Mutating a nanobody against a COQ10 START domain protein

A tyrosine on a helix, with charged neighbors on one side and a short loop on the other, marks the site studied here. The target is the Coenzyme Q-binding protein COQ10 START domain-containing protein from Candidatus Melainabacteria bacterium, and the binder is a 126-residue nanobody. All structures here are predicted, and every effect comes from comparing computed interfaces, not from measurement.

The target sequence, possibly one domain of the protein: MQRGILTSLAVGAIISASISAPQSAFAKCEKFPGVTDHITVQAEPRIVYECIRELRYKPGSNVKELRATDHEATLEEHFTDLPIVKTAKCTYVEKYTCDKEVAYKMVSSDKFKAFEGKWELNQLPGEKATDVSLQSFVLLDLPVPFLRQLTNTQTIKGVKERLAEVKKLAEAKATASAGTTK

The starting nanobody: QVQLQESGGGLVMTGGSLRLSCAVSGRNIRGLYIAWFRQAPGKEREFVSGMSWLSGSTYSADSVKDRFTISRDKTKNTVYLQMNSLKPEDTAVYYCAAVYAASLYNFYDPNKYDYWGQGTQVTVSS

Predicted structure:
Amino acid sequence: MQRGILTSLAVGAIISASISAPQSAFAKCEKFPGVTDHITVQAEPRIVYECIRELRYKPGSNVKELRATDHEATLEEHFTDLPIVKTAKCTYVEKYTCDKEVAYKMVSSDKFKAFEGKWELNQLPGEKATDVSLQSFVLLDLPVPFLRQLTNTQTIKGVKERLAEVKKLAEAKATASAGTTK
Amino acid sequence: QVQLQESGGGLVMTGGSLRLSCAVSGRNIRGLYIAWFRQAPGKEREFVSGMSWLSGSTYSADSVKDRFTISRDKTKNTVYLQMNSLKPEDTAVYYCAAVYAASLYNFYDPNKYDYWGQGTQVTVSS
Repeated sequence: MQRGILTSLAVGAIISASISAPQSAFAKCEKFPGVTDHITVQAEPRIVYECIRELRYKPGSNVKELRATDHEATLEEHFTDLPIVKTAKCTYVEKYTCDKEVAYKMVSSDKFKAFEGKWELNQLPGEKATDVSLQSFVLLDLPVPFLRQLTNTQTIKGVKERLAEVKKLAEAKATASAGTTK
Repeated sequence: QVQLQESGGGLVMTGGSLRLSCAVSGRNIRGLYIAWFRQAPGKEREFVSGMSWLSGSTYSADSVKDRFTISRDKTKNTVYLQMNSLKPEDTAVYYCAAVYAASLYNFYDPNKYDYWGQGTQVTVSS
């Protein structure tokens, strides 16, 4: 994993490596410490955005909604079958920007030191297709050598799975929606 | 677990209007797709109109889309079916049904819905 010099535009700004003070320019270039991946989805951003949000509530989800408005939700999630720690509980806030972004960040956890991420949706020019980006950073609160490398390996697998799940659902709904809308 | 309770059925004259209500309760109702189906005597259940709770996106069958409107009230956790210009062929038992939208790929198929209300009779007389 590189320091994210060419990090996706999903959440973290692509921070230019400009020099702006007597101090090192790298002191101003903040890189996303987690993993990022992309997928092209043959559906417009509105449909993709709806699917990302709906998937939080699928059957079998271990997510409990503590509070929710149209712009944000506070959620409690119980993770099971994790490597190393086996289980974790995490309370996080998820913030919504219609058709563009879903960002989440940990409030508290029994096992996590960090848990955050961002979905970012960019319509491909002139197409009913969306570039869907997901960034995810998970850090365990353990003094283990190579912890970041180990957790990033599992995190990227989860990111790829979630991107694929969104693609499958959104493309199916885009087909159905086109038939209904005309 | 999700529970659905219909109300608002009854007898109405041709050309009249009714509003059906479906009160929704249970876990994670914001993730639901909620639809109205109807079943006339001797016929199979057919899709009438449905909507995603979270997005508000709606779909209606061609036979009713210019006369029936589906809506929701988020403060009352209730879905409505406003039925206007009623005809005798609209006579049926109307059911409210629900399924988590993330599991729904074919919203026309009643076998894809996990939760059902008891039904409410709508009778349109000449």

Numbering runs sequentially along each chain, not by antibody convention. At the start, the binder's CDR1 loop meets that tyrosine, Tyr57, along with target Glu65. CDR2 lies against target Glu50, Arg53 and Glu54, while CDR3 spans from target Leu55 and Pro59 to the helix bearing Leu169, Ala172 and Lys173. Each candidate mutates the baseline, meaning the best binder so far, and is compared with it.

1. What does changing Tyr59 to Phe do? Computed binding stays about level, and the starting design remains the baseline. This CDR2 residue only grazes target Ser177 and Thr180 with or without its hydroxyl, which suggests that the group contributes little.

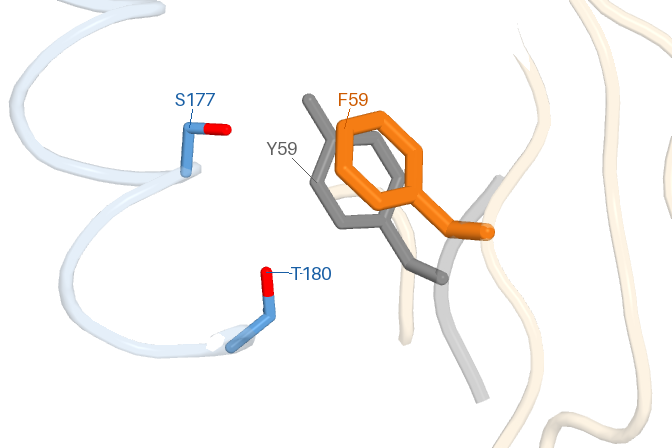
Tyr59 to Phe beside target Ser177 and Thr180, with the old side chain gray, the new one orange and the target's residues blue. Throughout, dashed lines are the polar contacts of just the one model drawn; a bond that most other predictions lack is treated as absent in the text.

2. What happens with Gly31 to Ile and Ser57 to Arg? Predicted affinity falls sharply, and neither is kept. In the baseline, Gly31 of CDR1 brushes target Tyr57, and Ser57 of CDR2 hydrogen-bonds to target Glu50. The candidate cannot be placed reliably, so its contacts are unknown. Both mutations add considerable bulk, and either might crowd the interface.

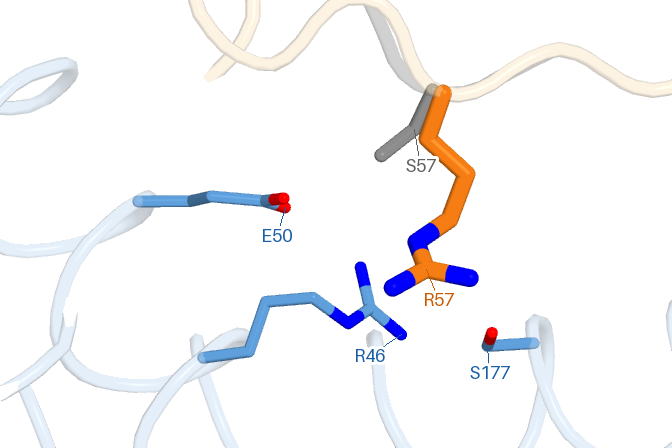
Ser57 to Arg, laid onto the baseline's pose, near target Arg46, Glu50 and Ser177.

3. How do Ala101 to Thr and Phe107 to Leu fare? The predicted effect is negative, so the baseline stands. In CDR3, Thr101 still rests against target Glu54 but lacks the backbone hydrogen bond that Ala101 makes to target Lys173, perhaps because its branched side chain nudges the loop. Leu107 gives up faint contacts with target Ala176 and Thr180, and framework Lys74 loses its salt bridge to target Asp70. Either mutation could be responsible.

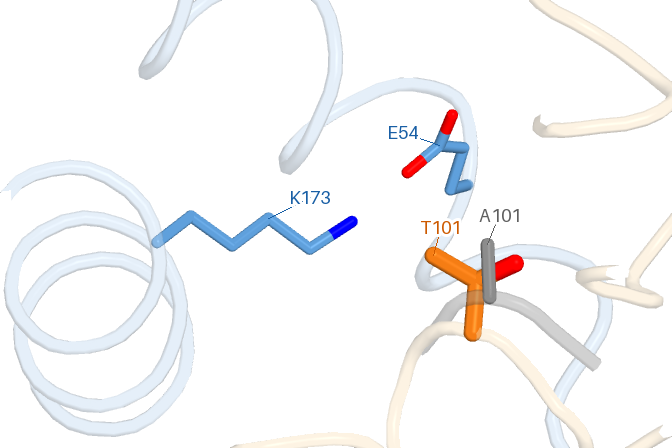
Ala101 to Thr with target Glu54 and Lys173.

4. What follows from Gly31 to Glu with Tyr105 to Phe? The pair is computed to be strongly unfavorable and is dropped. Binder Gly31 lies at the edge of target Tyr57, and Tyr105 in CDR3 leans on target Leu169 and Ala172, but the candidate has no trustworthy placement for comparison. Replacing glycine with a charged side chain seems more disruptive than removing a hydroxyl, though the two are not separated here.

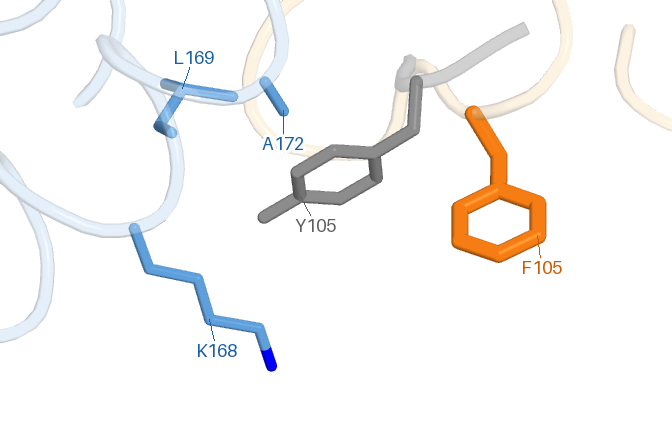
Tyr105 to Phe, overlaid on the baseline's pose, near target Lys168, Leu169 and Ala172.

5. What about Arg30 to Leu with Tyr59 to Leu? Predicted affinity hardly moves, and the baseline stays. Arg30 in CDR1 forms a salt bridge with target Glu65 but also sits near the positive charge of target Arg53. Leucine instead lies against target Tyr57 and Glu65, so lost attraction may be offset by new packing and less repulsion. Binder Leu59 makes no lasting contact, and the bridge from binder Lys74 to target Asp70 disappears.

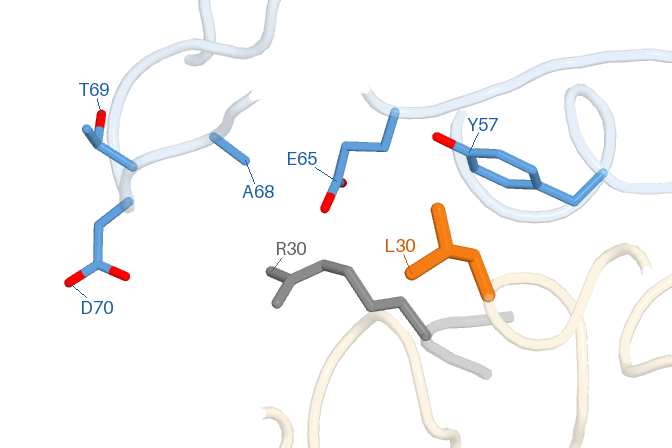
Arg30 to Leu among target Tyr57, Glu65, Ala68 and Asp70.

6. What comes of Tyr100 to Gly and Phe107 to Asp? Computed binding goes down steeply, and both are discarded. The baseline's Tyr100 rests on target Pro59, a common pairing of rings, while its Phe107 skims target Ala176 and Thr180. No dependable complex emerges for the candidate. Glycine removes the ring and may loosen CDR3, although the new charge at 107 could also matter.

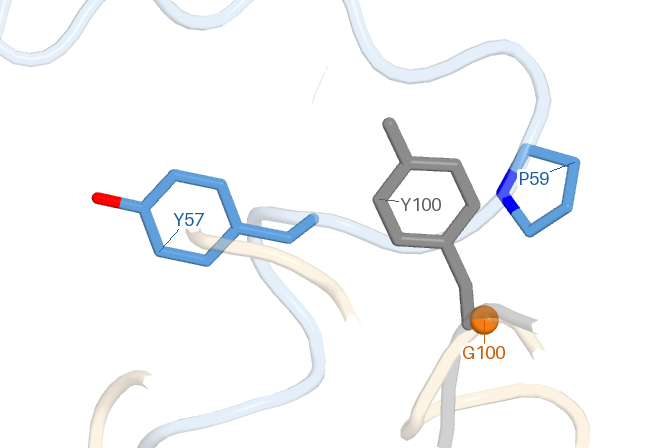
Tyr100 to Gly beside target Tyr57 and Pro59.

7. How does the binder respond to Tyr105 to Ala and Phe107 to Pro? It is predicted to bind more tightly, and this candidate becomes the baseline. Ala105 keeps contact with target Ala172 but no longer reaches Leu169, and Pro107 has no steady partner. Over in CDR1, Asn28 gains a hydrogen bond to the backbone of target Val63. The reduced local contact does not explain the gain; a smaller side chain or a stiffer CDR3 may let the whole binder settle better.

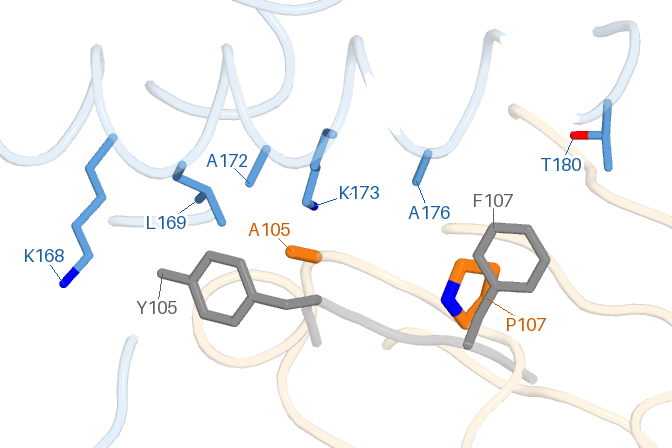
Tyr105 to Ala and Phe107 to Pro along target Leu169, Ala172, Ala176 and Thr180.

8. What is the effect of Ala102 to Ile with Pro107 to Leu? Predicted affinity falls, and the baseline is retained. Ala102 in CDR3 nestles against target Glu54, Leu55 and Lys58. Isoleucine also reaches target Cys51 and Leu169, while position 107 still finds no partner. The binder shifts, its Asn28 trading the backbone of target Val63 for that of Lys58 and Ser61. The added contacts at 102 may therefore reflect crowding more than fit.

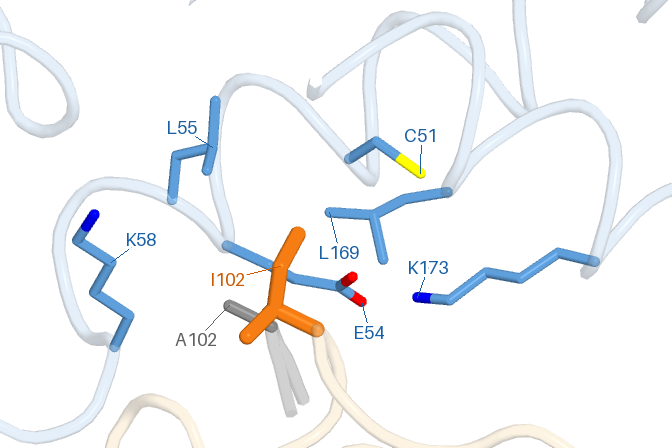
Ala102 to Ile among target Cys51, Glu54, Leu55, Lys58 and Leu169.

9. Where do Arg30 to Tyr and Tyr108 to Trp lead? The predicted effect is strongly negative, and neither carries forward. Tyr30 lies against target Tyr57 and Glu65, without arginine's salt bridge or its contact with target Ala68. In CDR3, Trp108 loses tyrosine's packing against target Thr180. Since candidate 5 tolerates losing that salt bridge, ring bulk at one or both positions is the likelier cause.

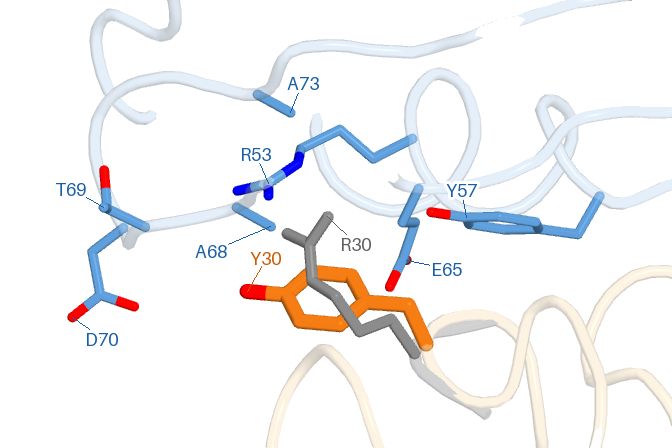
Arg30 to Tyr with target Arg53, Tyr57, Glu65 and Ala68.

10. What if CDR1 takes Arg30 to Ser and Gly31 to Phe? This candidate is predicted to bind far more weakly and is set aside. Serine cannot reproduce the salt bridge to target Glu65, and phenylalanine adds a ring where glycine just meets target Tyr57. No reliable pose is found, as with isoleucine and glutamate at 31. That pattern suggests a need for glycine's small size or backbone freedom, though each case includes another mutation.

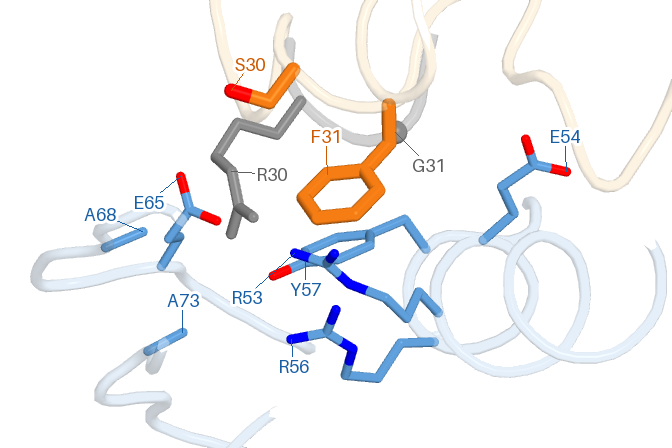
Arg30 to Ser and Gly31 to Phe near target Arg53, Glu54, Tyr57 and Glu65.

11. How do Asn28 to Ile and Pro107 to Leu play out? Computed binding goes down a long way, leaving the baseline in place. Ile28 still meets target Tyr57 but has no amide to bond with the backbone of target Val63. The binder moves, its Leu107 and Tyr108 engaging target Ala176 while its Ala101 and Lys74 lose their links to target Lys173 and Asp70, respectively. The new contacts apparently cannot replace those polar anchors.

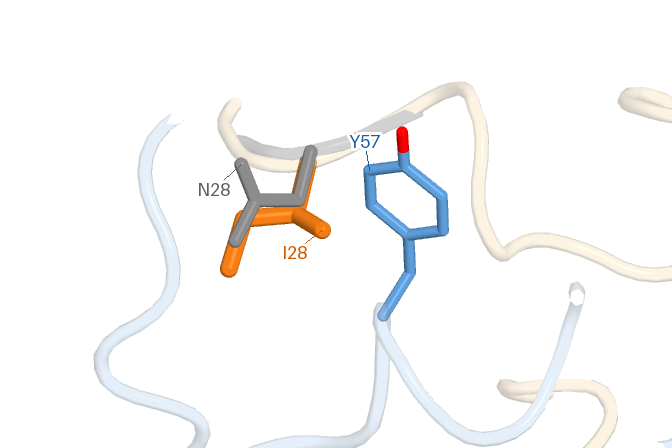
Asn28 to Ile beside target Tyr57, with the old binder laid onto the new pose.

12. What results from Arg30 to Tyr with Ala102 to Phe? The combination is computed to be highly unfavorable and is not adopted. It removes the arginine that pairs with target Glu65 and puts a large ring where alanine fits against target Glu54, Leu55 and Lys58. Crowding is plausible, but the modelled complex is too uncertain to show it.

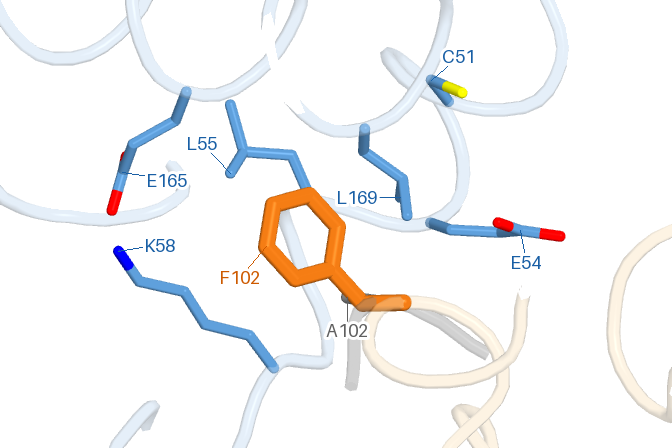
Ala102 to Phe among target Glu54, Leu55, Lys58 and Leu169.

13. What does Leu104 to Ile do? Predicted affinity rises, and the mutation joins the baseline. Either side chain at this CDR3 position makes only glancing contact with target Leu169 and Lys173. Next door, however, binder Ala105 gains packing against Lys173, while binder Tyr59 eases off target Ser177. The direct contacts offer no explanation, but branching closer to the backbone may adjust the loop's fit against the helix.

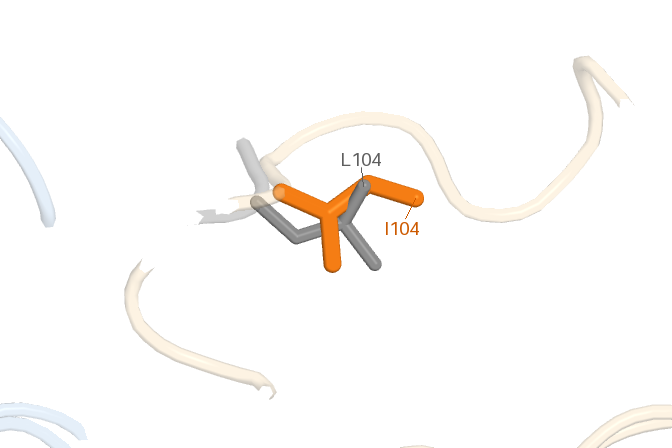
Leu104 to Ile, with no target residue near enough to be drawn.

14. What happens with Arg27 to Asp and Ser52 to Arg? The predicted effect is negative, and both are left behind. Asp27 in CDR1 loses light contact with target Asn62 and Val63. In CDR2, Arg52 replaces serine's hydrogen bond to target Glu54 with salt bridges to Glu50 and Glu54, but approaches target Lys173. Binder Ala102 and Tyr108 also lose packing against target Lys58 and Thr180, respectively. Repulsion from Lys173 and the lost contacts may outweigh the new bridges.

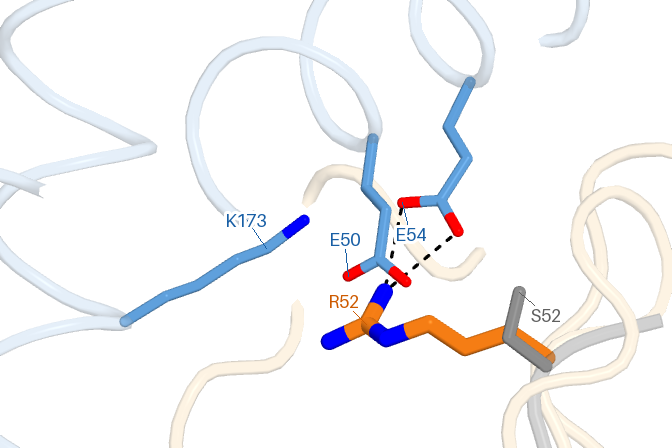
Ser52 to Arg with target Glu50, Glu54 and Lys173.

15. How does Ala102 to Val fare? The candidate is predicted to bind more weakly, so alanine stays. Valine keeps the contacts with target Leu55 and Lys58 and adds Glu54 and Leu169. Binder Arg30 gains packing against target Tyr57, but binder Ala105 comes away from target Lys173. This mutation stands alone, and it suggests that even modest extra bulk at 102 disturbs CDR3, in line with the isoleucine and phenylalanine candidates.

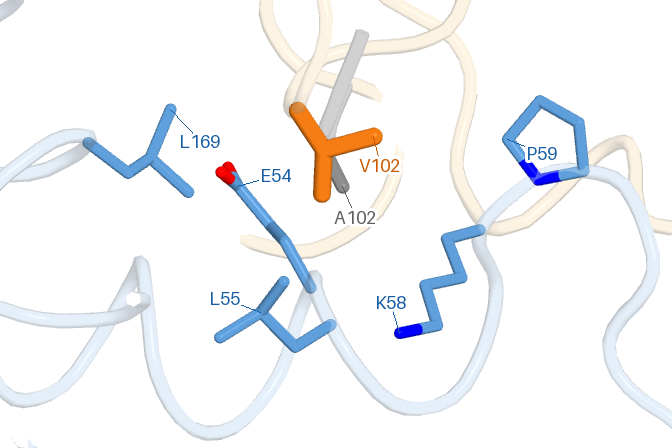
Ala102 to Val among target Glu54, Leu55, Lys58 and Leu169.

16. What comes of Tyr108 to Phe? Computed binding is essentially unchanged, and the baseline keeps its tyrosine. Both rings lie against target Thr180, so the hydroxyl appears dispensable for this contact.

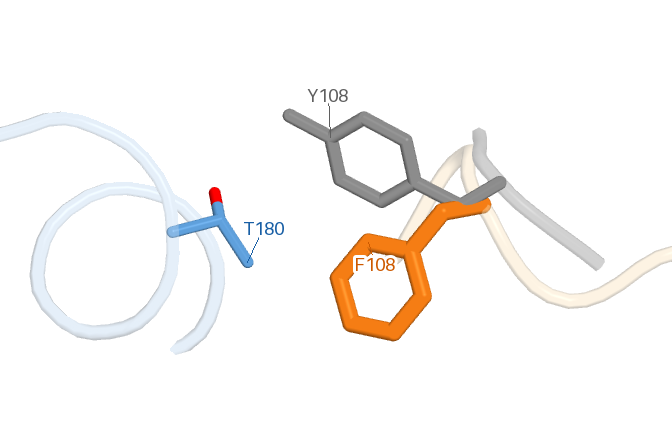
Tyr108 to Phe beside target Thr180.

17. What about Asn28 to Glu with Arg30 to Phe? Predicted affinity falls steeply, and the pair is rejected. Glu28 merely brushes target Ser61, giving up asparagine's packing against Tyr57 and its hydrogen bond to the Val63 backbone. Phe30 meets target Tyr57 but loses Glu65 and Ala68. CDR1 thus sheds polar links at both positions, and ring packing seems a poor substitute.

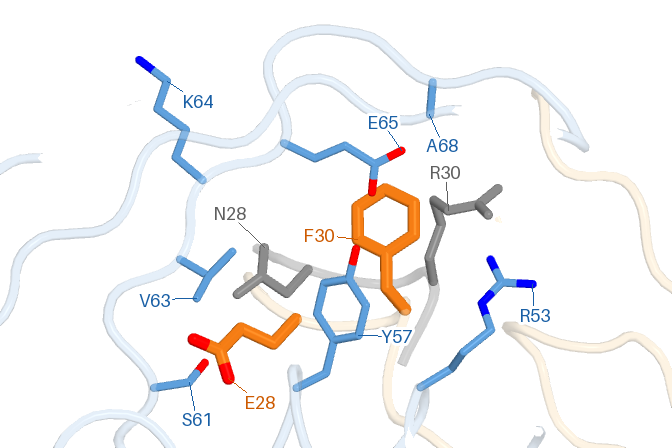
Asn28 to Glu and Arg30 to Phe near target Tyr57, Ser61, Val63 and Glu65.

18. What follows from Arg30 to Asn and Asn106 to Asp? The predicted effect is positive, and both enter the baseline. Asn30 hydrogen-bonds to target Tyr57 and Glu65 and packs against that tyrosine, without placing a positive charge near target Arg53. Asp106 in CDR3, like the asparagine before it, only grazes target Ala176. Binder Asn28 gains a hydrogen bond to the backbone of target Lys58, and binder Tyr33 gains one to target Lys173. The contacts point toward position 30, but neither mutation is tested alone.

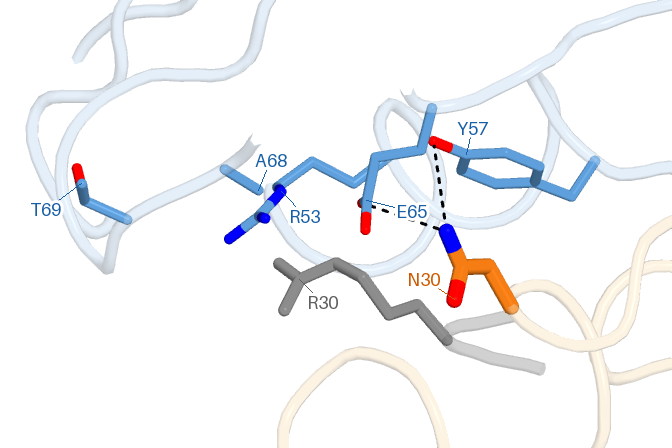
Arg30 to Asn with target Arg53, Tyr57, Glu65 and Ala68.

Candidate 18 is the best design overall and is predicted to bind far more tightly than the start. It carries Arg30 to Asn, Leu104 to Ile, Tyr105 to Ala, Asn106 to Asp and Phe107 to Pro, and its interface is modelled with confidence.

Its sequence: QVQLQESGGGLVMTGGSLRLSCAVSGRNINGLYIAWFRQAPGKEREFVSGMSWLSGSTYSADSVKDRFTISRDKTKNTVYLQMNSLKPEDTAVYYCAAVYAASIADPYDPNKYDYWGQGTQVTVSS

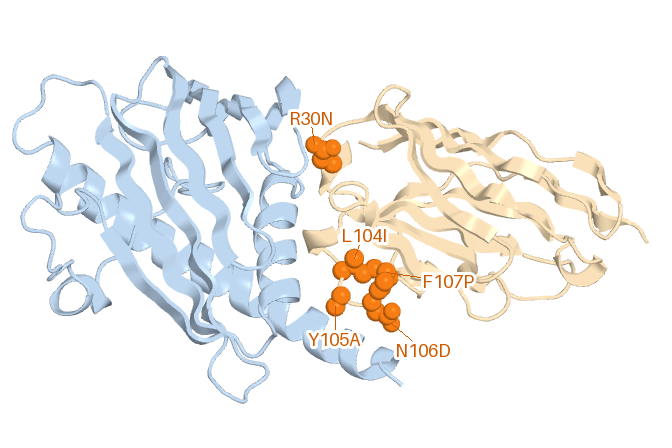
The final complex, with the target pale blue, the binder pale orange and the side chains that differ from the start as orange spheres.

Around target Tyr57, the predictions favor a CDR1 rich in hydrogen bonds. Binder Asn28 and Asn30 both lie against that ring, with Asn28 bonding to the target backbone at Lys58 and Ser61, and Asn30 to Tyr57 and Glu65. Binder Arg27 adds bonds to target Ser61 and Asn62, while Leu54 of CDR2 lays a nonpolar side chain across target Arg53, Glu54 and Tyr57.

In CDR3, they favor a ring at 100 against target Pro59, followed by small side chains: Ala101 on target Glu54, Ala102 on Leu55 and Lys58, and Ala105 on Ala172 and Lys173. That lysine also bonds to binder Tyr33 and the Ala101 backbone. Isoleucine is preferred to leucine at 104, apparently for an indirect reason, and Pro107 is favored together with Ala105. The hydroxyls of binder Tyr59 and Tyr108 seem to matter little.

The clearest thing to avoid is extra bulk at binder position 102. Paired mutations also argue, less directly, against replacing Asn28, Gly31 or Tyr100, and against an aromatic ring at 30, arginine at 52 or threonine at 101. On this target, the predictions favor compact side chains and well-placed hydrogen bonds over larger residues that simply touch more of the surface.